# Fitting a minibinder to the surface of VV0948

Let's begin with the surface our binder covered on UPF0319 protein VV0948, from Vibrio vulnificus. One part, built from strands, loops and a little helix near the target's N terminus, offered nonpolar side chains and exposed backbone. Another presented an isoleucine among charged residues. A third, from much later in the chain, displayed a leucine and a phenylalanine.

Here is the target's sequence: ANLTLQKEITPQIVNGEGVTLQEVHNGNRIELKPGHNQIAVTIGQIVFEDGKRRKFDSQPLLLEFVAKPEQALTLEYGKFRTIDDAKKFENNPTVHLTDAQGNPVAFTMVQLYKGGLQGFRDYEREVADYNAQKAQKADSAPLVNHDPKAMDLKTAFKEMTRQEQQAFMQWAMQNLK

We started from a 66-residue minibinder that met this surface with two helices: LARLVRRLAERFEELFDEIEIEIMEYVDENPENYDATQQFLFSFRFAKREFMKILRELLEYLERNQ

Folding the sequences together gives this model.
Amino acid sequence: ANLTLQKEITPQIVNGEGVTLQEVHNGNRIELKPGHNQIAVTIGQIVFEDGKRRKFDSQPLLLEFVAKPEQALTLEYGKFRTIDDAKKFENNPTVHLTDAQGNPVAFTMVQLYKGGLQGFRDYEREVADYNAQKAQKADSAPLVNHDPKAMDLKTAFKEMTRQEQQAFMQWAMQNLK
Amino acid sequence: LARLVRRLAERFEELFDEIEIEIMEYVDENPENYDATQQFLFSFRFAKREFMKILRELLEYLERNQ
């Protein structure tokens, strides 16, 4: 399997290991194993603040998905123009993983947020820590009391039209305690 | 010395960002040679990461031996 990345997307970690220069073909394509893959990427693009150019760099986005043998995948996102758009992206990052036919491919994503000097971050360590915490929570939280009603609500929300989803979210925001 | 290293790392990151903007604009303006220009952009991003890693490791050494 292989993954083609939109030019603003930089691969950082693949399956727990930092990406080397030789692993990235034409600056935008990496090879993936069949089966489960975990990748961390960052998005870097030019944005405008008060008419001046600035470099926006996203926090690392950690994706997990299953790749079929010899599958060609594409990772993309909607570019934006302004620093305010970049702040919105940071609050709710969105990317799209598609196959060669343009069909969506299922994935999970988390954002690994850390303040401070971004060049000093150790992404390999942060991914390893995330994985260790995830395994620990899974071991310590096989809850007998998983609420089937809560799981039904997530499914019902996904089956709604976009208009219904928006109306539900507006009602929910007005009824927060 | 550790404070100097941290301050220099911040200045280097700002410089690298300015250079990266110039490279990204060049890539956008030269679509006919995209494979080569995109590879150069990625190589620059990789080099920045490796350089900043060296500064981080130096800072960690200085703090451990202070």

In each round, a script edited the best design so far, which I'll call the baseline. Every structure I describe, and every gain, loss or tie, was estimated by computation rather than measured.

## The N-terminal loops and the charged strand

Round one tried D35E/I54E, and its predicted binding resembled that of the baseline. On the binder's second helix, Glu35 rested against the target's Asn26 just as the shorter Asp35 had. Binder position 54 made no lasting contact as either residue. We kept the starting design.

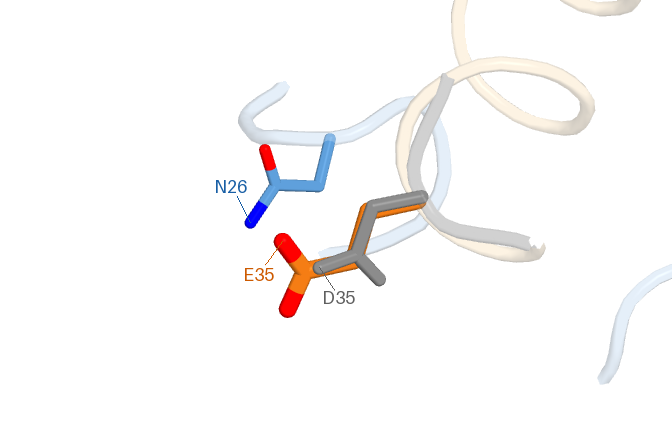
D35E beside the target's Asn26, with the old side chain in gray, the new one in orange and the target's residues in blue. Dashes in these pictures mark polar contacts in a single prediction; only those that persist from model to model count as bonds in the text.

For E13T/I21F, in round two, binding was expected to be weaker than the baseline's. On the binder's first helix, Thr13 still touched the target's Leu117 but lacked the hydrogen bond Glu13 had made to the backbone of Gly119, probably for want of reach. The binder's Phe21 met the same target residues as Ile21: Ile46, Arg53, Arg54 and Lys55. The lost bond or the bulkier ring could have been responsible, and both edits were dropped.

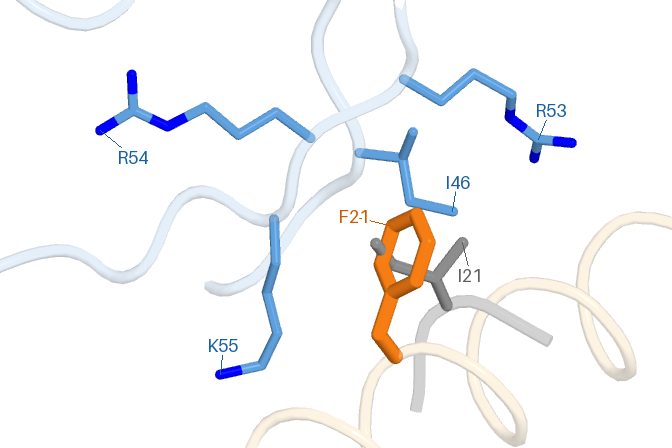
I21F among the target's Ile46, Arg53, Arg54 and Lys55.

Round three gave us R11K/Q38I/Q39R/E50M, which was predicted to bind about as well as the baseline. The binder's Ile38 could not supply glutamine's hydrogen bond to the backbone of target Lys7. At binder position 39, arginine moved the backbone hydrogen bonds from the target's Asn26 and Gly27 to its Leu21 and Val24. Binder Met50 newly reached target Met169 and Leu176, while position 11 stayed out of contact. Gains and losses may have cancelled, and nothing was kept.

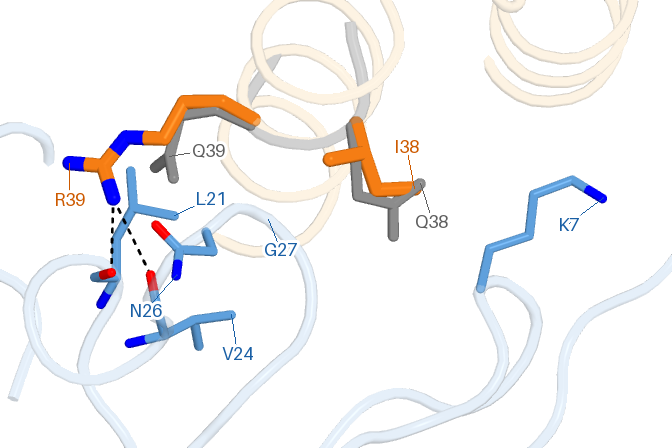
Q39R and Q38I near the target's Lys7, Leu21, Val24, Asn26 and Gly27, with the old binder overlaid on the new pose.

Round four tested M24Q alone, and modelled binding was much like the baseline's. The binder's Met24 had lain against the target's Gln45, Ile46 and Lys55. Glutamine retained only Ile46 of those, but its amide hydrogen-bonded to the backbone of target Gly44. That looked like an even trade of packing for a polar bond, so methionine stayed.

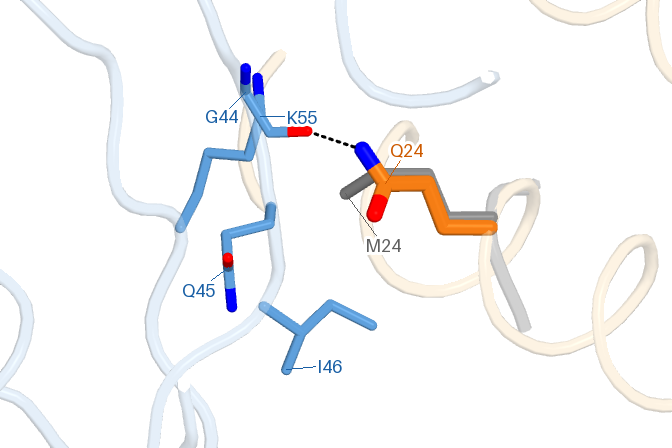
M24Q beside the target's Gly44, Gln45, Ile46 and Lys55.

## The Phe120 patch and the first helix

For R6Y/A9G, in round five, we'd have expected slightly stronger binding than the baseline's. The binder's Arg6 had only grazed the target's Phe120, whereas Tyr6 settled against both Phe120 and Leu117 and hydrogen-bonded to the latter's backbone. Tyrosine plausibly suited this patch, with a ring for the nonpolar side chains and a hydroxyl for the backbone. Binder Gly9 gave up most of alanine's contact with Phe120, perhaps making room. We couldn't separate the two edits, and both entered the baseline.

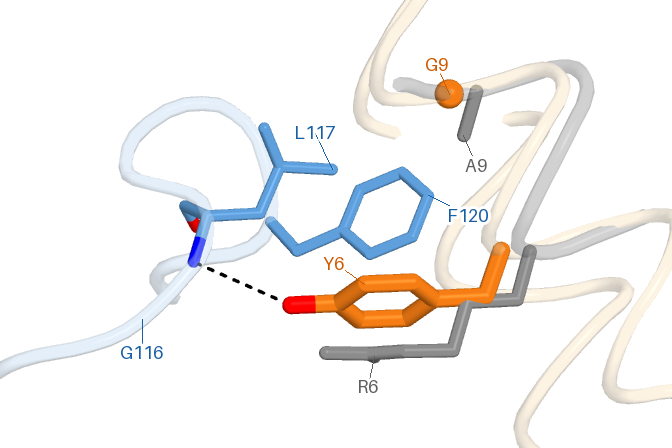
R6Y and A9G near the target's Gly116, Leu117 and Phe120.

Round six's M52L variant was predicted to bind about as well as this new baseline. Binder Leu52 kept methionine's contact with target Gly119 but lost Phe120. Meanwhile, the binder's Arg49 left the target's Gln12 for the backbone of Gln118, Gly119 and Arg121, which may have compensated. We stayed with methionine.

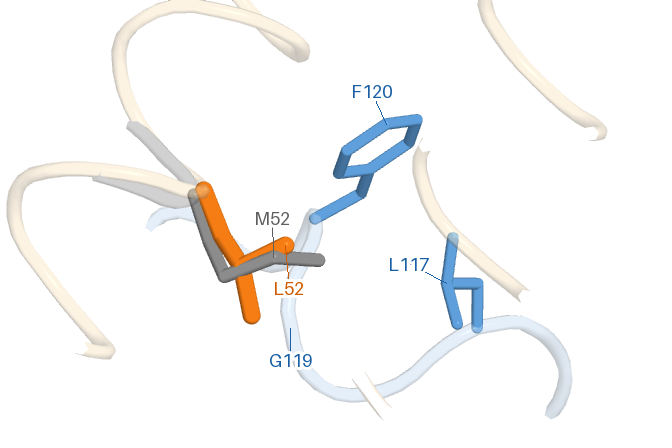
M52L next to the target's Leu117, Gly119 and Phe120.

Round seven combined Y6M/G9V/M24V/E25W, and predicted binding trailed the baseline's by a wide margin. Binder Met6 lost tyrosine's hydrogen bond and most of its packing, although Val9 reached the target's Phe120. Binder Val24 no longer touched target Gln45 or Lys55, and Trp25 gave up glutamate's salt bridge to target Arg53 and its contact with Ile46. The binder's unedited Glu13 and Asp17 also lost a hydrogen bond and a salt bridge, respectively. Much of the first helix seemed to have loosened, with no single edit clearly to blame, and all were discarded.

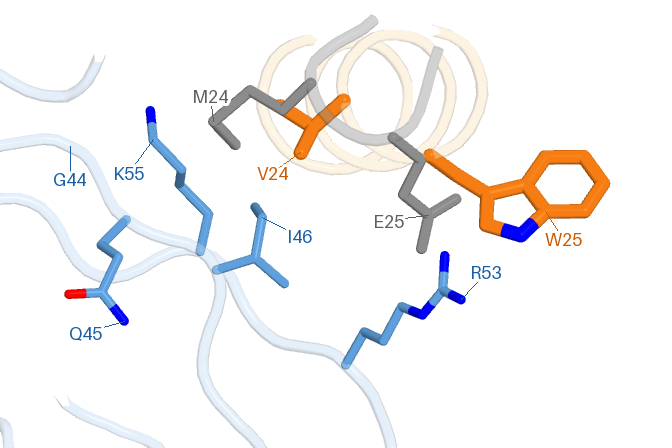
M24V and E25W with the target's Gly44, Gln45, Ile46, Arg53 and Lys55.

## Around the target's Lys7, Pro11 and Val24

For round eight's E25Y/F42Y, expected binding was on par with the baseline's. Binder Tyr25 leaned on target Arg53 without the salt bridge, suggesting that this bridge was not indispensable. At binder position 42, tyrosine lost phenylalanine's contacts with the target's Pro11 and Gly27 but hydrogen-bonded to the backbone of Thr20. Neither edit went forward.

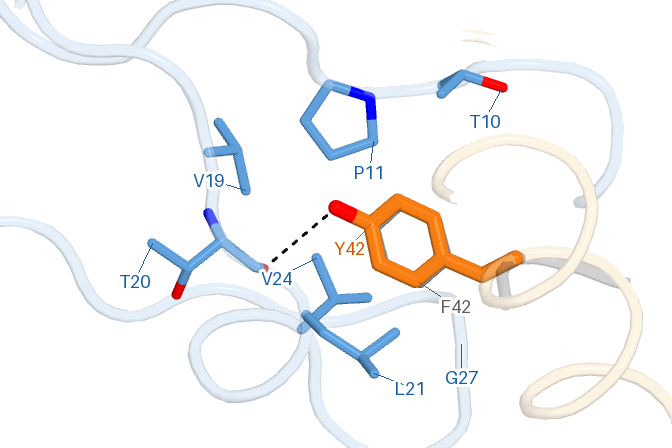
F42Y among the target's Thr10, Pro11, Thr20, Leu21, Val24 and Gly27.

In round nine, D28E was predicted to hold the target about as well as the baseline did. The binder's Asp28 had formed a salt bridge with target Lys7. The longer glutamate paired with target Lys79 instead, while approaching the like charge of Glu8. Changing partners apparently bought nothing, so aspartate remained.

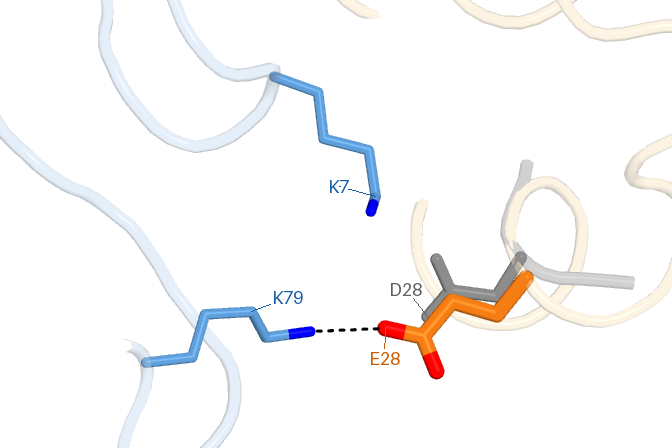
D28E with the target's Lys7 and Lys79.

Round ten brought E13Q/Q38M, whose computed binding fell behind the baseline's. Binder Gln13 preserved glutamate's contacts with the target's Leu117 and Gly119, though without the charge. Binder Met38 lost glutamine's hydrogen bonds to the target backbone at Lys7 and Gly27, and its neighbour Gln39 let go of target Asn26 and Gly27. The visible losses clustered around position 38, but the missing charge could also have mattered. We dropped the pair.

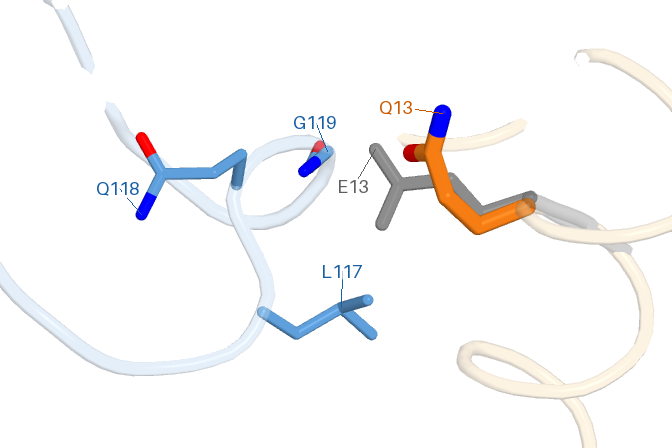
E13Q beside the target's Leu117, Gln118 and Gly119.

For F42M, alone in round eleven, the prediction was stronger binding than the baseline's. Binder Met42 kept the ring's contacts with the target's Thr10, Pro11, Val24 and Gly27, but not Leu21. One helical turn away, the binder's Phe46 gained target Val19 and Val24. My inference is that a flexible nonpolar chain fitted here more comfortably than either aromatic ring and let its neighbour settle, even though some hydrogen bonds to the target backbone disappeared elsewhere. This became the baseline.

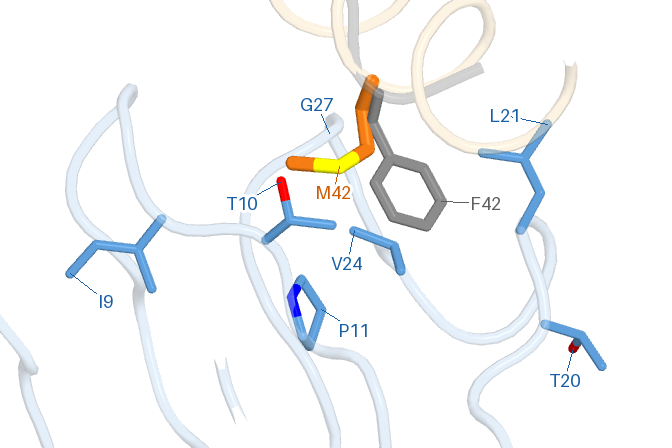
F42M among the target's Thr10, Pro11, Leu21, Val24 and Gly27.

## The second helix and the target's Gly44

Round twelve's S43M/F51V/I54E/L59H was expected to bind about as avidly as the baseline. Binder Met43 touched target Leu21 as serine had, and binder His59 took over leucine's contact with target Phe120. Binder positions 51 and 54 had no consistent partner on the target before or after. With so little changed at the interface, the tie made sense, and the baseline stood.

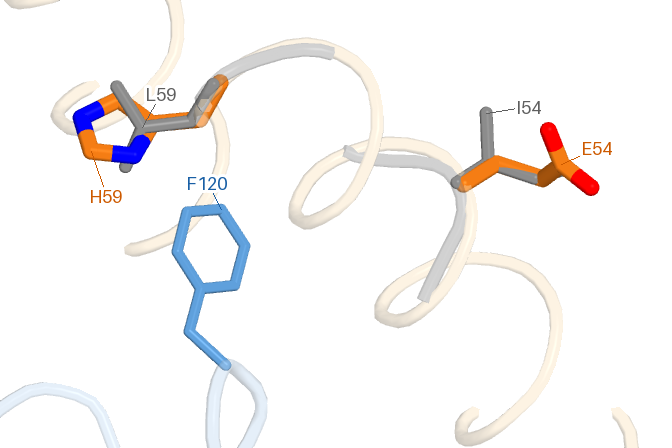
L59H and I54E, shown with the target's Phe120.

Round thirteen combined M24Q/D35E/Q38L/L59H, and its predicted binding surpassed the baseline's. Binder Gln24 again traded some packing for the bond to target Gly44. Binder Glu35 reached target Asn26, which aspartate had stopped touching, and His59 stayed on target Phe120. Binder Leu38 gave up glutamine's backbone hydrogen bonds but lay against the target's Asn28 as well as Lys7 and Gly27.

You might want to credit leucine, since the other edits had all appeared in ties. But those ties came without it, and Q38L was never tested alone. We carried all four forward.

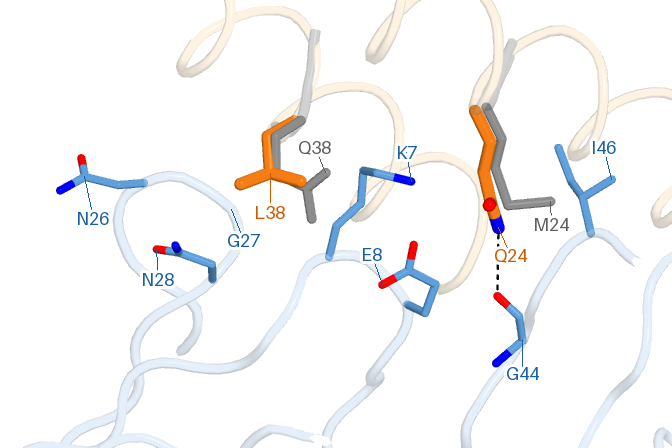
Q38L and M24Q with the target's Lys7, Gly27, Asn28, Gly44 and Ile46.

For F46S, in round fourteen, binding was expected to be slightly weaker than the baseline's. The binder's Phe46 had covered the target's Val19, Thr20, Leu21 and Val24, and serine reached only Leu21. A small polar side chain presumably left that largely nonpolar surface exposed, while a new hydrogen bond from binder Arg45 to target Thr10 may have softened the loss. We kept phenylalanine.

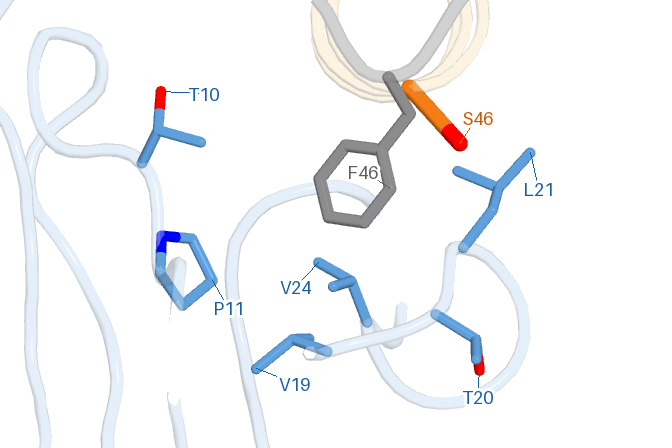
F46S facing the target's Val19, Thr20, Leu21 and Val24.

Round fifteen's D17Q/Q24H was predicted to bind less avidly than the baseline. At binder position 17, glutamine replaced a like-charge encounter with target Asp57 by a hydrogen bond, but sacrificed the salt bridge to target Lys55. Binder His24 still touched the target's Ile46 but missed the Gly44 backbone. Either loss could have accounted for the decline, and neither edit was retained.

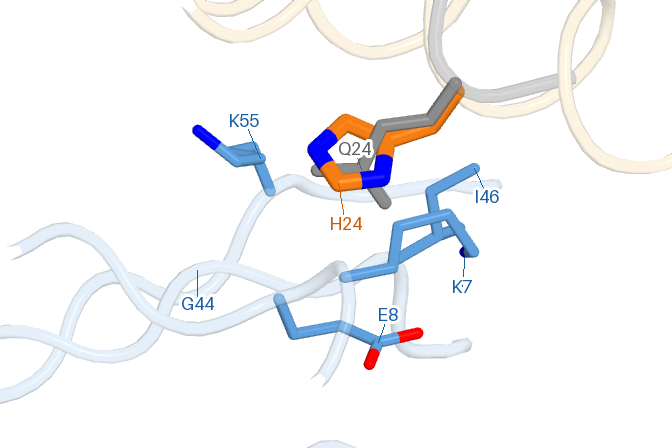
Q24H near the target's Gly44, Ile46 and Lys55.

Round sixteen tried Q24R/S43M, and modelled binding trailed that of the baseline. Binder Arg24 kept the contacts with target Gly44 and Ile46 and added a salt bridge to Glu8, but brought its positive charge close to the target's Lys7. That lysine also lost its packing with the binder's Val27 and Leu41. Binder Met43 simply stayed on target Leu21, as in its earlier tie, which made arginine the likelier, though unproven, cause. Both edits were set aside.

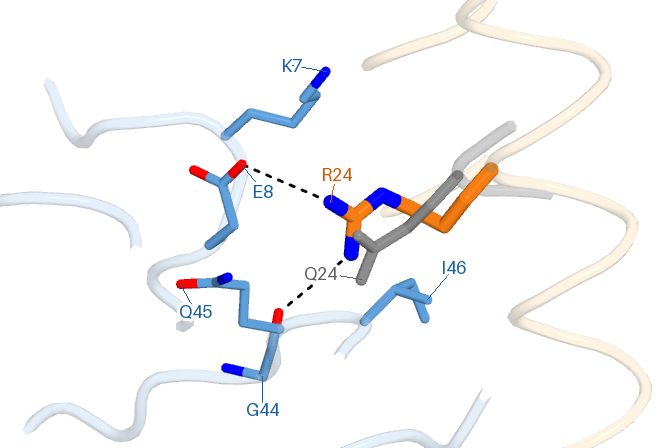
Q24R among the target's Lys7, Glu8, Gly44, Gln45 and Ile46.

## The whole interface

The best design, then, came from round thirteen. It carried R6Y/A9G/M24Q/D35E/Q38L/F42M/L59H, had a confidently modelled interface, and was predicted to bind far better than the starting design.

Here is its sequence: LARLVYRLGERFEELFDEIEIEIQEYVDENPENYEATLQFLMSFRFAKREFMKILRELHEYLERNQ

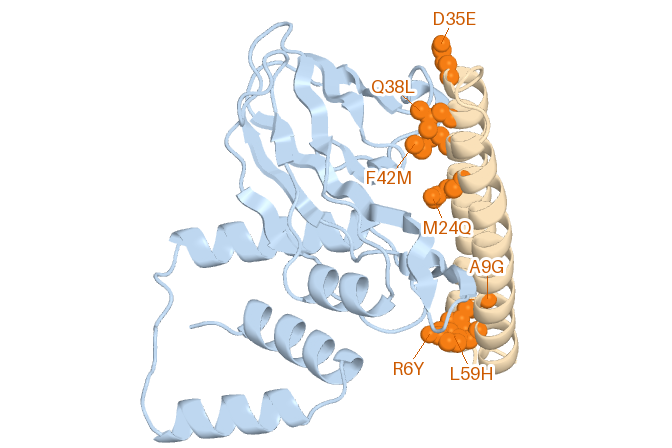
The final complex, with the target in pale blue, the binder in pale orange and the side chains that differ from the start as orange spheres.

So what did this target want? The predictions favored covering both of its nonpolar patches. At the target's Leu117 and Phe120, that meant binder Tyr6 paired with Gly9, supported by Met52 and Leu55, with leucine or histidine at 59. Around the target's Pro11, Leu21 and Val24, it meant a flexible methionine at binder position 42 and a broad nonpolar side chain, phenylalanine, at 46. Those two preferences each rested on a single-edit comparison. The binder's Gln24, Glu35, Leu38 and His59 were favored only as a group.

The favored design also held a row of acids along its first helix: Glu13 reached the target backbone at Gly119, Asp17 and Glu20 paired with target Lys55, and the more replaceable Glu25 and Asp28 paired with target Arg53 and Lys7.

As for what to avoid, the predictions leaned against shrinking binder position 46 to serine. More tentatively, since these edits came in combinations, they disfavored giving up Tyr6, removing the acids at 13 or 17, and putting valine, histidine or arginine at 24. At that position they preferred a long, uncharged side chain that could lie on the target's Ile46 without bringing positive charge up to its Lys7.